The binder, a nanobody, covers a patch of ribonuclease H from Idiomarina loihiensis where the end of a helix meets several loops. The patch offers both charged side chains and nonpolar surface. All structures and changes in binding described here are computed predictions, not measurements.

Target: MSNSKTVHLYTDGSCLGNPGPGGYGAVLEYGKHHKELSQGYRLTTNNRMEMLATIAGLRELKRSCHVILTTDSQYVKQGVEQWMHRWKQNGWRTSARKAVKNKDLWQQLDEEVNRHKVEWKWIKGHSGHKQNERCDELARDAATREPMLEDEGFGGE

Starting nanobody: EVQLVESGGGQVETGGSLRLSCQASGSTSPLRLMAWFRQRPGKEREFVATIFFKRGSITYGSSVKGRFTISRDNAKSTVYLQMNSLKPEDTAVYYCYAVEGEPISWGQGTQVTVSS

Folding the sequences together gives this model.
Amino acid sequence: MSNSKTVHLYTDGSCLGNPGPGGYGAVLEYGKHHKELSQGYRLTTNNRMEMLATIAGLRELKRSCHVILTTDSQYVKQGVEQWMHRWKQNGWRTSARKAVKNKDLWQQLDEEVNRHKVEWKWIKGHSGHKQNERCDELARDAATREPMLEDEGFGGE
Amino acid sequence: EVQLVESGGGQVETGGSLRLSCQASGSTSPLRLMAWFRQRPGKEREFVATIFFKRGSITYGSSVKGRFTISRDNAKSTVYLQMNSLKPEDTAVYYCYAVEGEPISWGQGTQVTVSS
Repeated sequence: MSNSKTVHLYTDGSCLGNPGPGGYGAVLEYGKHHKELSQGYRLTTNNRMEMLATIAGLRELKRSCHVILTTDSQYVKQGVEQWMHRWKQNGWRTSARKAVKNKDLWQQLDEEVNRHKVEWKWIKGHSGHKQNERCDELARDAATREPMLEDEGFGGE
Repeated sequence: EVQLVESGGGQVETGGSLRLSCQASGSTSPLRLMAWFRQRPGKEREFVATIFFKRGSITYGSSVKGRFTISRDNAKSTVYLQMNSLKPEDTAVYYCYAVEGEPISWGQGTQVTVSS
């Protein structure tokens, strides 16, 4: 019998200019417990912030959990539902034999997803979801607040 | 609501320099940051540079790093964009941007034209 806890994870990313300064927001809830995560990055993209939100949220959980993960990211949805199965089988390459864009974060996401039992809930952006609105607020604030980290996998120098 | 006024735009030859200014007024609380964005013909608005007011952190877009310098005048709510080694690709409307908190403010823009 699994003794997993059920956790609700809500995520969002934001970026000024895309590429530009960005941030992510995440909200973790289980039972009566509530935790918020956010972080700003000096130069990044919206898609990378959406991915980092999910990675950071899952990484916060130190034990295997059942995670109900809610996001409005179409990019994350397409990767999870369509692209990653193929990429894992073909060495993370596109059909044009180029390295998969954002490979570094896709590999980190795969690692974190495999640590947990993740149930994905895809929502439409701006749909009035309270916790996702909070994540958007956290992400937007983080994109305009110090301290900022470097997104080491974005573009190199 | 913060009012932003850009100035210093104009026409310059390739390899030349221009200095843009943006003065903020009407702020009811300390500004968090000011930034420059630009919109090149037929393109989406893109990030150029930002400066945070509390710690002074600065970030540049990849296409301008090493050529442009953002700075501020602490005695005034004014930021500058020194643009050196200008290229025709830098031709754009340059917009000032400021964050006070929830109210986000944009300037009306100033045209920069770099001739070959």

Numbering runs sequentially along each chain, without an antibody scheme. At the start, binder R32, L33 and V99 meet the target helix around D141 and T144, and CDR2 lies along target T144 to M148. Binder F37, F47 and Y97 cover target L16, G20, P21 and L43, while binder T59 rests against target R42. Every mutation is in the binder, and each variant is compared with the parent, the best design so far.

Problem: Say what R32->K does to the interaction with the target.

Solution: It is predicted to loosen it, so the parent stays. In CDR1, R32 forms a salt bridge with target D141, hydrogen-bonds to T144 and lies against R145 despite their like charges. Lysine keeps the bridge and touches T144, but loses the hydrogen bond and the R145 contact. Binder F52 also loses R145. Arginine's broad guanidinium group seems to supply more than charge.

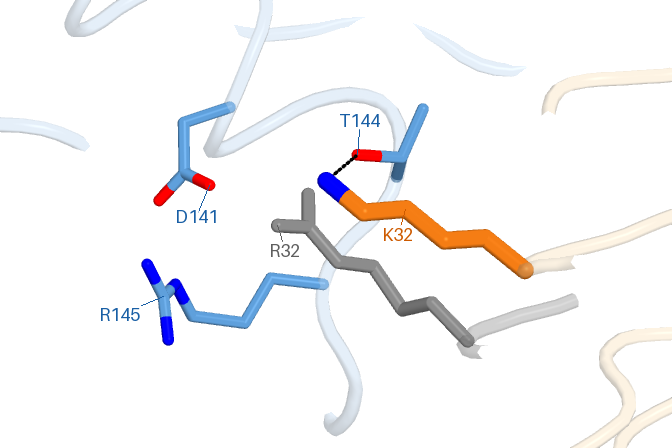
R32->K beside target D141, T144 and R145, with the old side chain gray, the new one orange and the target blue. Only one of the repeated predictions is pictured each time, with dashes for its possible hydrogen bonds; the text counts only contacts that most of the models share.

Problem: T50->S/K54->W/S57->Y: keep or toss, binding-wise?

Solution: Toss; predicted binding is far worse. Of these CDR2 residues, T50 makes no steady contact, K54 grazes target E146 and S57 hydrogen-bonds to it. The variant cannot be placed reliably on the target. Two large rings may crowd the loop, but neither is tested alone.

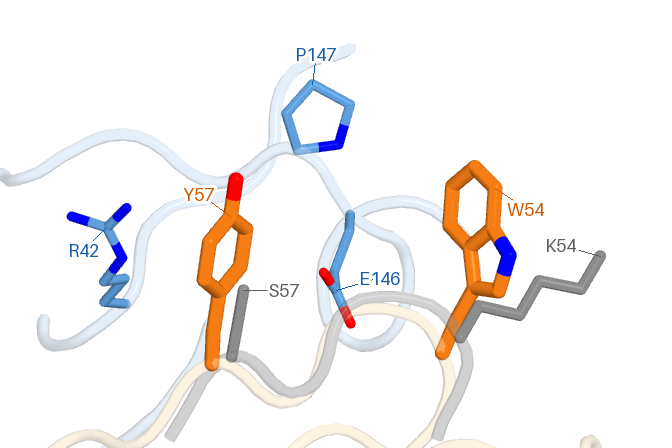
S57->Y and K54->W with target R42, E146 and P147.

Problem: Characterise the effect of F52->Y on binding to the target.

Solution: Favourable: predicted binding improves, and this becomes the parent. The CDR2 ring still lies against target T144, E146 and M148, giving up R145 but gaining a hydrogen bond to the backbone of A143. The added hydroxyl probably finds a free carbonyl at the helix end. Binder K54 also gains a backbone hydrogen bond with E146, and binder R55 reaches P147.

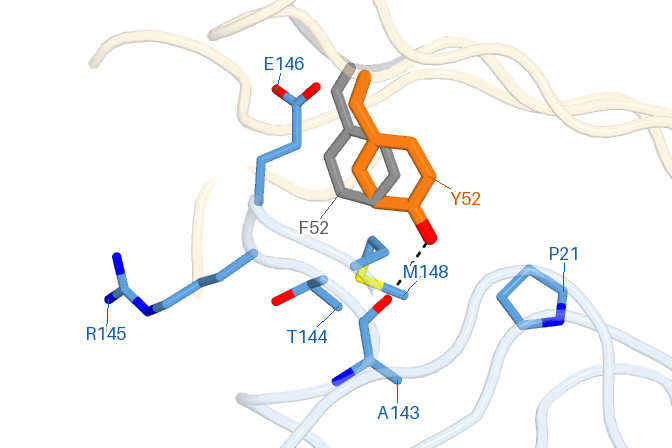
F52->Y among target A143, T144, R145, E146 and M148.

Problem: Say what S57->N does to the interaction with the target.

Solution: The interaction is expected to loosen, and serine stays. In the parent, S57 holds target E146 through both backbone and side-chain hydrogen bonds. Asparagine only brushes target P19, with the binder sitting differently. Its larger amide may not fit the geometry that suits a short hydroxyl.

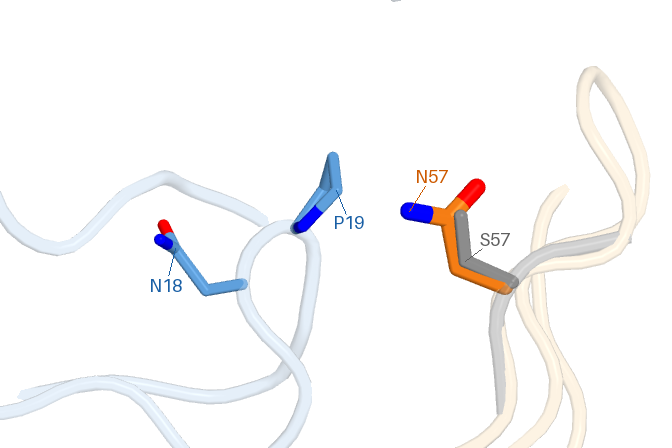
S57->N near target N18 and P19, with the parent overlaid.

Problem: R55->N/T59->G/Y97->F: keep or toss for binding?

Solution: Toss; modelled binding worsens. R55 loses its hold on target E146 and P147. Glycine at 59 gives up target R42 and just skims G17, while the CDR3 ring at 97 moves from target L16 to P21. The whole binder is repositioned, so no single mutation can be blamed.

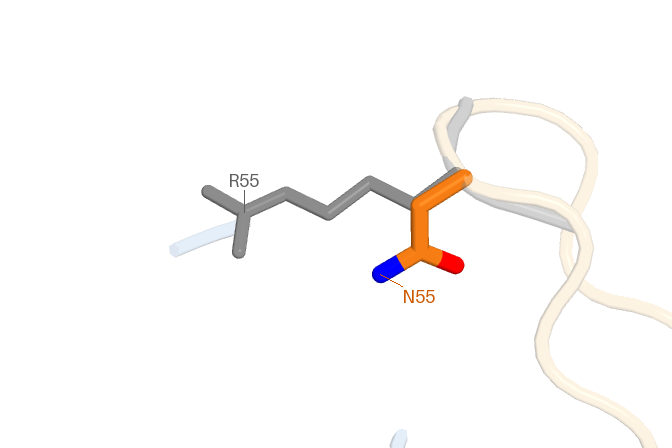
R55->N, with the parent overlaid and no target residue close enough to draw.

Problem: Characterise the effect of R55->A/G56->A/S57->T on binding.

Solution: Neutral: predicted binding is about the same, and the parent stays. A55 keeps the backbone hydrogen bond to target E146, though A56 loses the one glycine made. T57 still hydrogen-bonds to E146 and also touches target R42. Binder K54 settles against E146, while binder R32 loses R145. This suggests that the long arginine at 55 is dispensable and that another small hydroxyl can serve at 57.

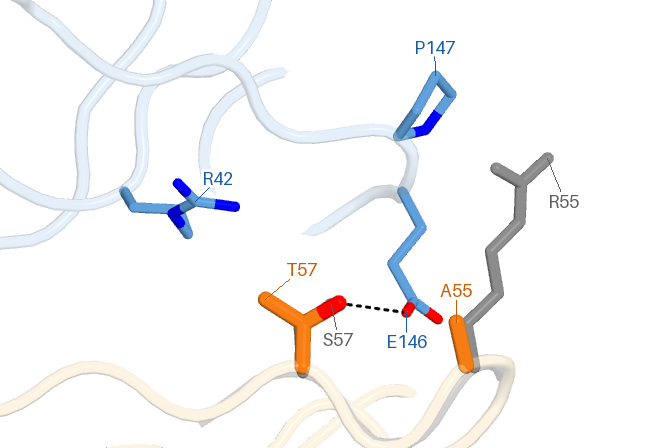
S57->T and R55->A with target R42, E146 and P147.

Problem: Say what R32->L/Y52->F/K54->G does to the interaction.

Solution: It loosens it greatly in the prediction, leaving no dependable placement, and is dropped. Leucine cannot replace the salt bridge to target D141, and phenylalanine lacks the hydroxyl for the A143 backbone. Glycine may also make CDR2 more flexible where K54 bonds to target E146. Their separate costs are unknown.

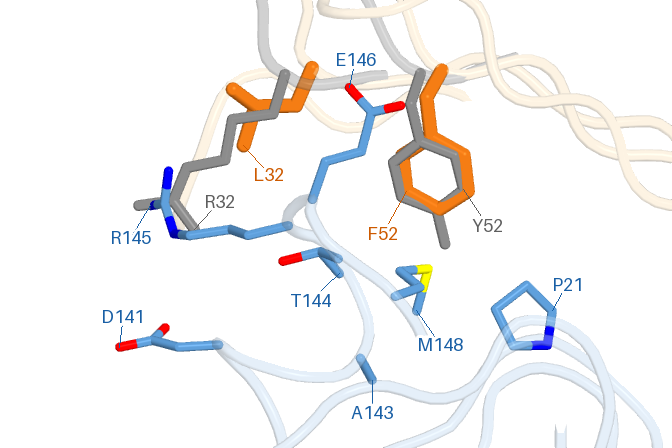
Y52->F and R32->L with target D141, A143, T144, R145, E146 and M148.

Problem: L33->F/Y52->F/R55->S: keep or toss, binding-wise?

Solution: Keep; predicted binding improves, making this the parent. F33 presents a larger nonpolar face to target T144. F52 gives up the A143 hydrogen bond and regains R145. S55 hydrogen-bonds to E146 in place of arginine's backbone bond and packing. Binder R32 trades packing against T144 for a bond to its backbone, while binder K54 and S57 lose their backbone bonds to E146, and S57 now bonds to target R42. The gain belongs to the combination, which evidently does not need tyrosine at 52.

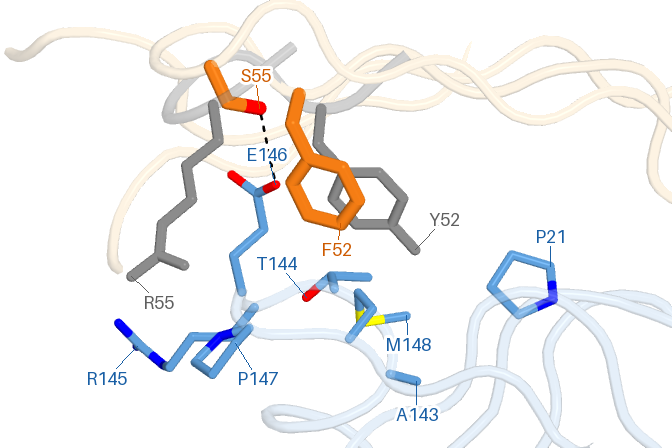
Y52->F and R55->S beside target A143 to M148.

Problem: Characterise the effect of F33->S/S55->N/S57->P on binding.

Solution: Strongly unfavourable: predicted binding suffers, no trustworthy complex emerges, and the parent stays. Serine at 33 removes the ring against target T144, and asparagine replaces the hydroxyl bonded to E146. Proline cannot reproduce serine's bond to target R42 and constrains the backbone. Any of these could contribute.

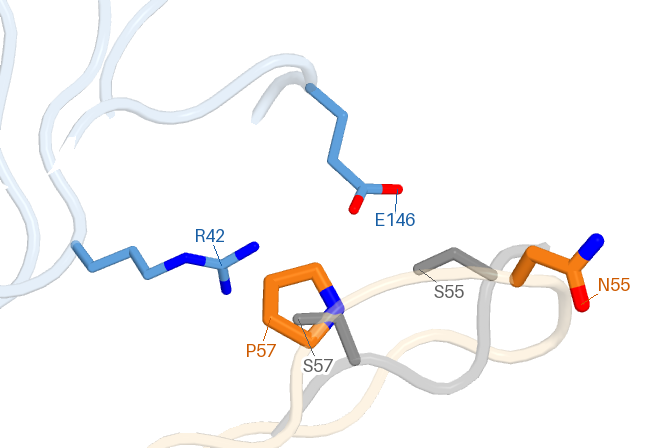
S57->P and S55->N with target R42 and E146, overlaid on the parent complex.

Problem: Say what R32->L/I58->T/P103->T does to the interaction.

Solution: The modelled interaction becomes far looser, so the variant is dropped. L32 touches only target R145, the salt bridge to D141 and the hydrogen bonds to T144 vanish, and the binder shifts. Positions 58 in CDR2 and 103 in CDR3 make no steady contact before or after, so losing arginine is the likeliest cause.

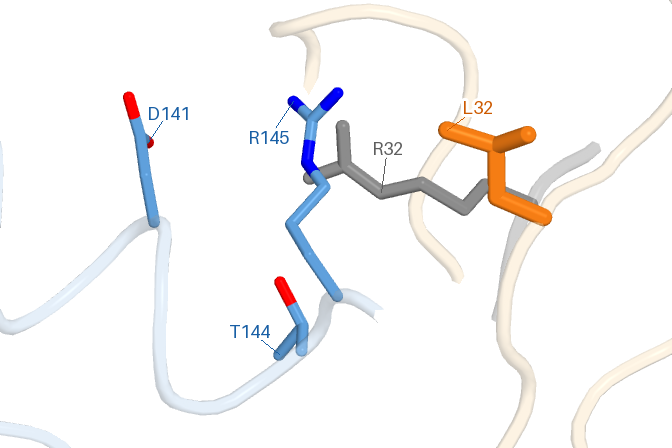
R32->L with target D141, T144 and R145.

Problem: R32->T/F33->M/F52->R: keep or toss for binding?

Solution: Toss; computed binding is much worse, with no reliable docking. Threonine is short and uncharged, a poor partner for target D141. Both rings against target T144 are replaced by flexible chains, and R52 would bring positive charge near target R145. These are plausible costs, though none is isolated.

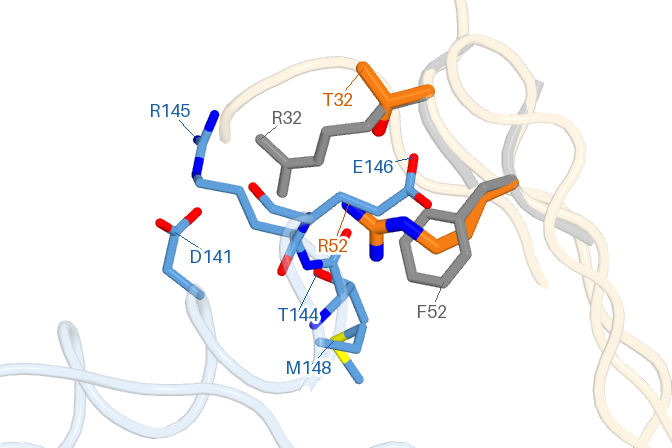
F52->R and R32->T with target D141, T144, R145, E146 and M148, overlaid on the parent complex.

Problem: Characterise the effect of R32->L/F52->W/Y97->F on binding.

Solution: Very unfavourable in the prediction, and the parent stays. The binder's position becomes uncertain. Tryptophan enlarges the ring lying between target T144 and M148, and phenylalanine removes a hydroxyl from the ring against L16. Since the D141 salt bridge goes too, little can be concluded about either aromatic swap.

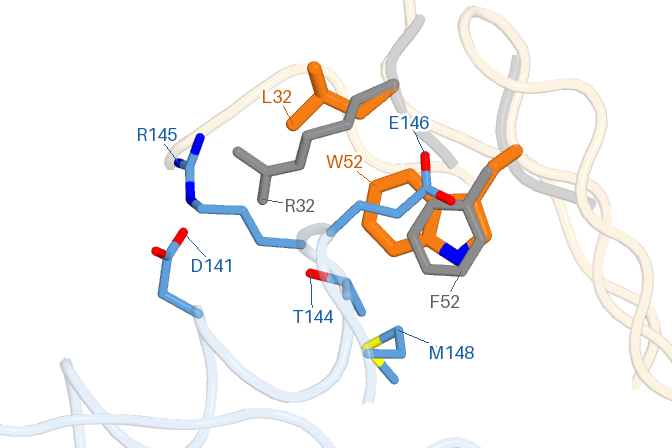
F52->W and R32->L with target D141, T144, R145, E146 and M148, overlaid on the parent complex.

Problem: Say what P30->G/R32->L/S55->D does to the interaction.

Solution: It is predicted to loosen it sharply, without a credible bound arrangement, and is discarded. P30 has no steady target contact, but glycine may relax CDR1. R32's polar contacts are again removed, and aspartate at 55 would put a negative charge beside target E146, where serine offers a hydrogen bond.

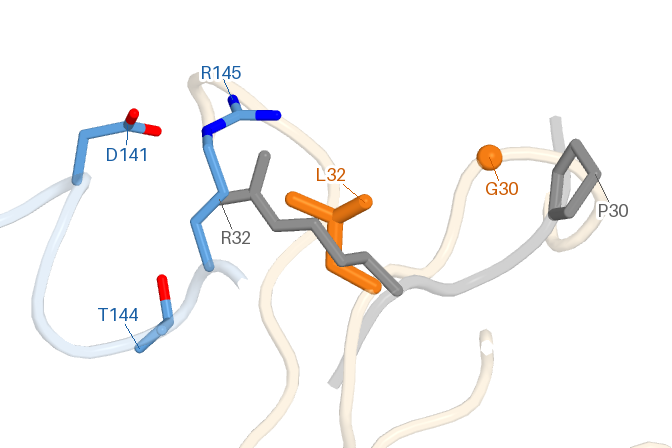
R32->L and P30->G with target D141, T144 and R145, overlaid on the parent complex.

Problem: R32->K/F52->L/Y97->E: keep or toss, binding-wise?

Solution: Toss; expected binding falls steeply, and the model cannot settle on a complex. Lysine alone was already unfavourable in an earlier parent. Here leucine also removes the flat ring against target T144 to M148, and glutamate brings charge toward nonpolar target L16, probably compounding the loss.

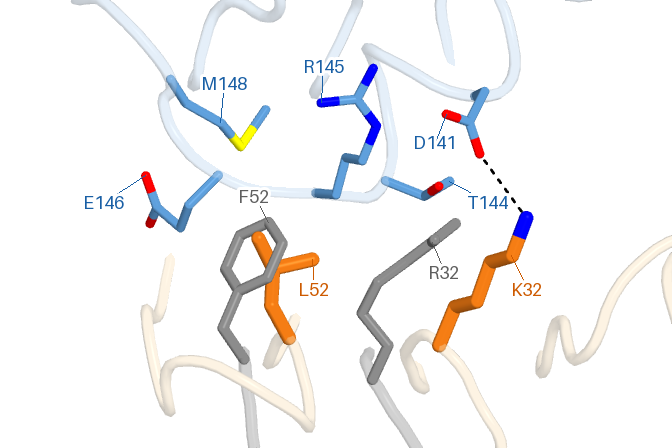
F52->L and R32->K with target D141, T144, R145, E146 and M148.

Problem: Characterise the effect of S55->W/S57->Q/Y97->L on binding.

Solution: Strongly unfavourable: predicted binding suffers, and the parent stays. W55 lies against target E146 and P147, with a backbone bond to E146. Q57 trades serine's bond to target R42 for packing against R42 and M148 and a bond to the M148 backbone. Binder E102 gains a salt bridge with target R140. However, L97 loses target L16, binder R32 loses its bond to the T144 backbone, and both R32 and F52 lose R145. Those losses may outweigh the new contacts.

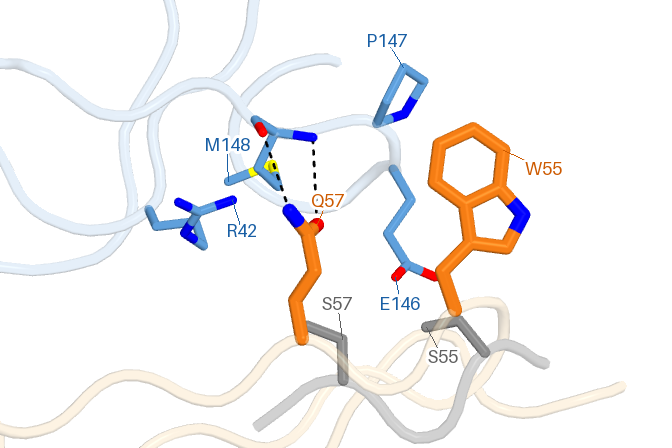
S57->Q and S55->W with target R42, E146, P147 and M148.

Problem: Say what I58->T/P103->S/I104->S does to the interaction.

Solution: It is predicted to tighten it, and all three mutations are kept. None of these positions makes steady contact in the parent, and afterwards T58 merely grazes target R42. Binder E102, however, gains a salt bridge with target R145. The neighbouring serines may let CDR3 adjust to form it, but the mutated residues' own contacts do not explain the gain.

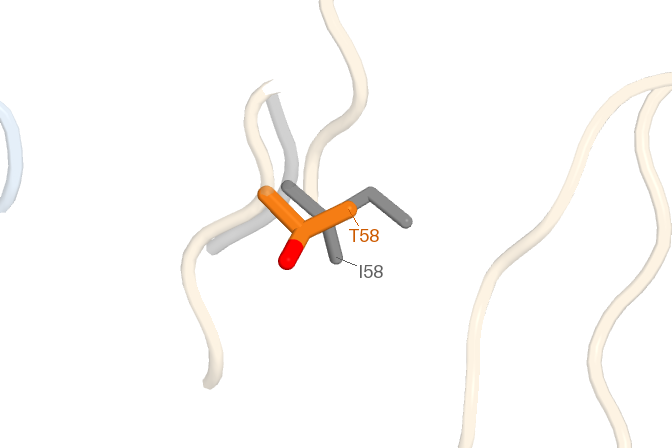
I58->T, with no target residue close enough to draw.

The best design overall carries L33->F/R55->S/I58->T/P103->S/I104->S. It is predicted to bind far better than the starting nanobody, with a confidently modelled interface.

Final sequence: EVQLVESGGGQVETGGSLRLSCQASGSTSPLRFMAWFRQRPGKEREFVATIFFKSGSTTYGSSVKGRFTISRDNAKSTVYLQMNSLKPEDTAVYYCYAVEGESSSWGQGTQVTVSS

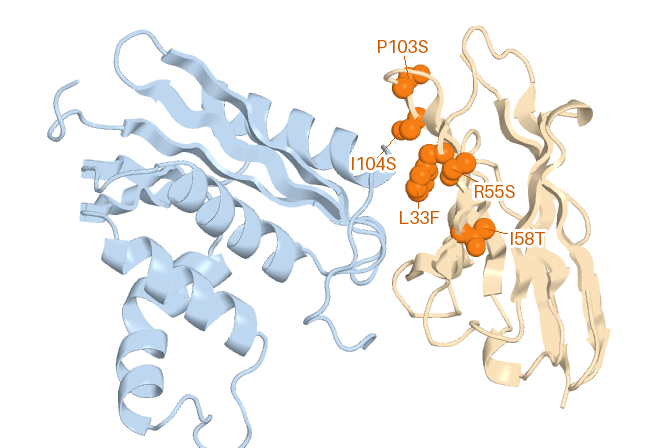
The final complex, with the target pale blue, the binder pale orange and side chains that differ from the start as orange spheres.

The predictions favour arginine at binder position 32, pairing with target D141 and hydrogen-bonding to T144. Every variant that replaces it fares worse, even with lysine. Around T144 they favour nonpolar side chains at 33 and 99, and phenylalanine or tyrosine at 52 extending toward M148. Small hydroxyl residues at 55 and 57 suit target E146 and R42, and binder E102 can pair with target R145.

Binder F37, F47 and Y97 cover the target loops around L16, P21 and L43, with binder T59 against R42. F37, F47 and V99 are never varied, and Y97 changes only alongside other mutations, always unfavourably. On this evidence, the predictions favour keeping these aromatic contacts and avoiding bulky residues or proline at 57. They also argue against adding contacts at the edge at the expense of those around T144, R145 and L16.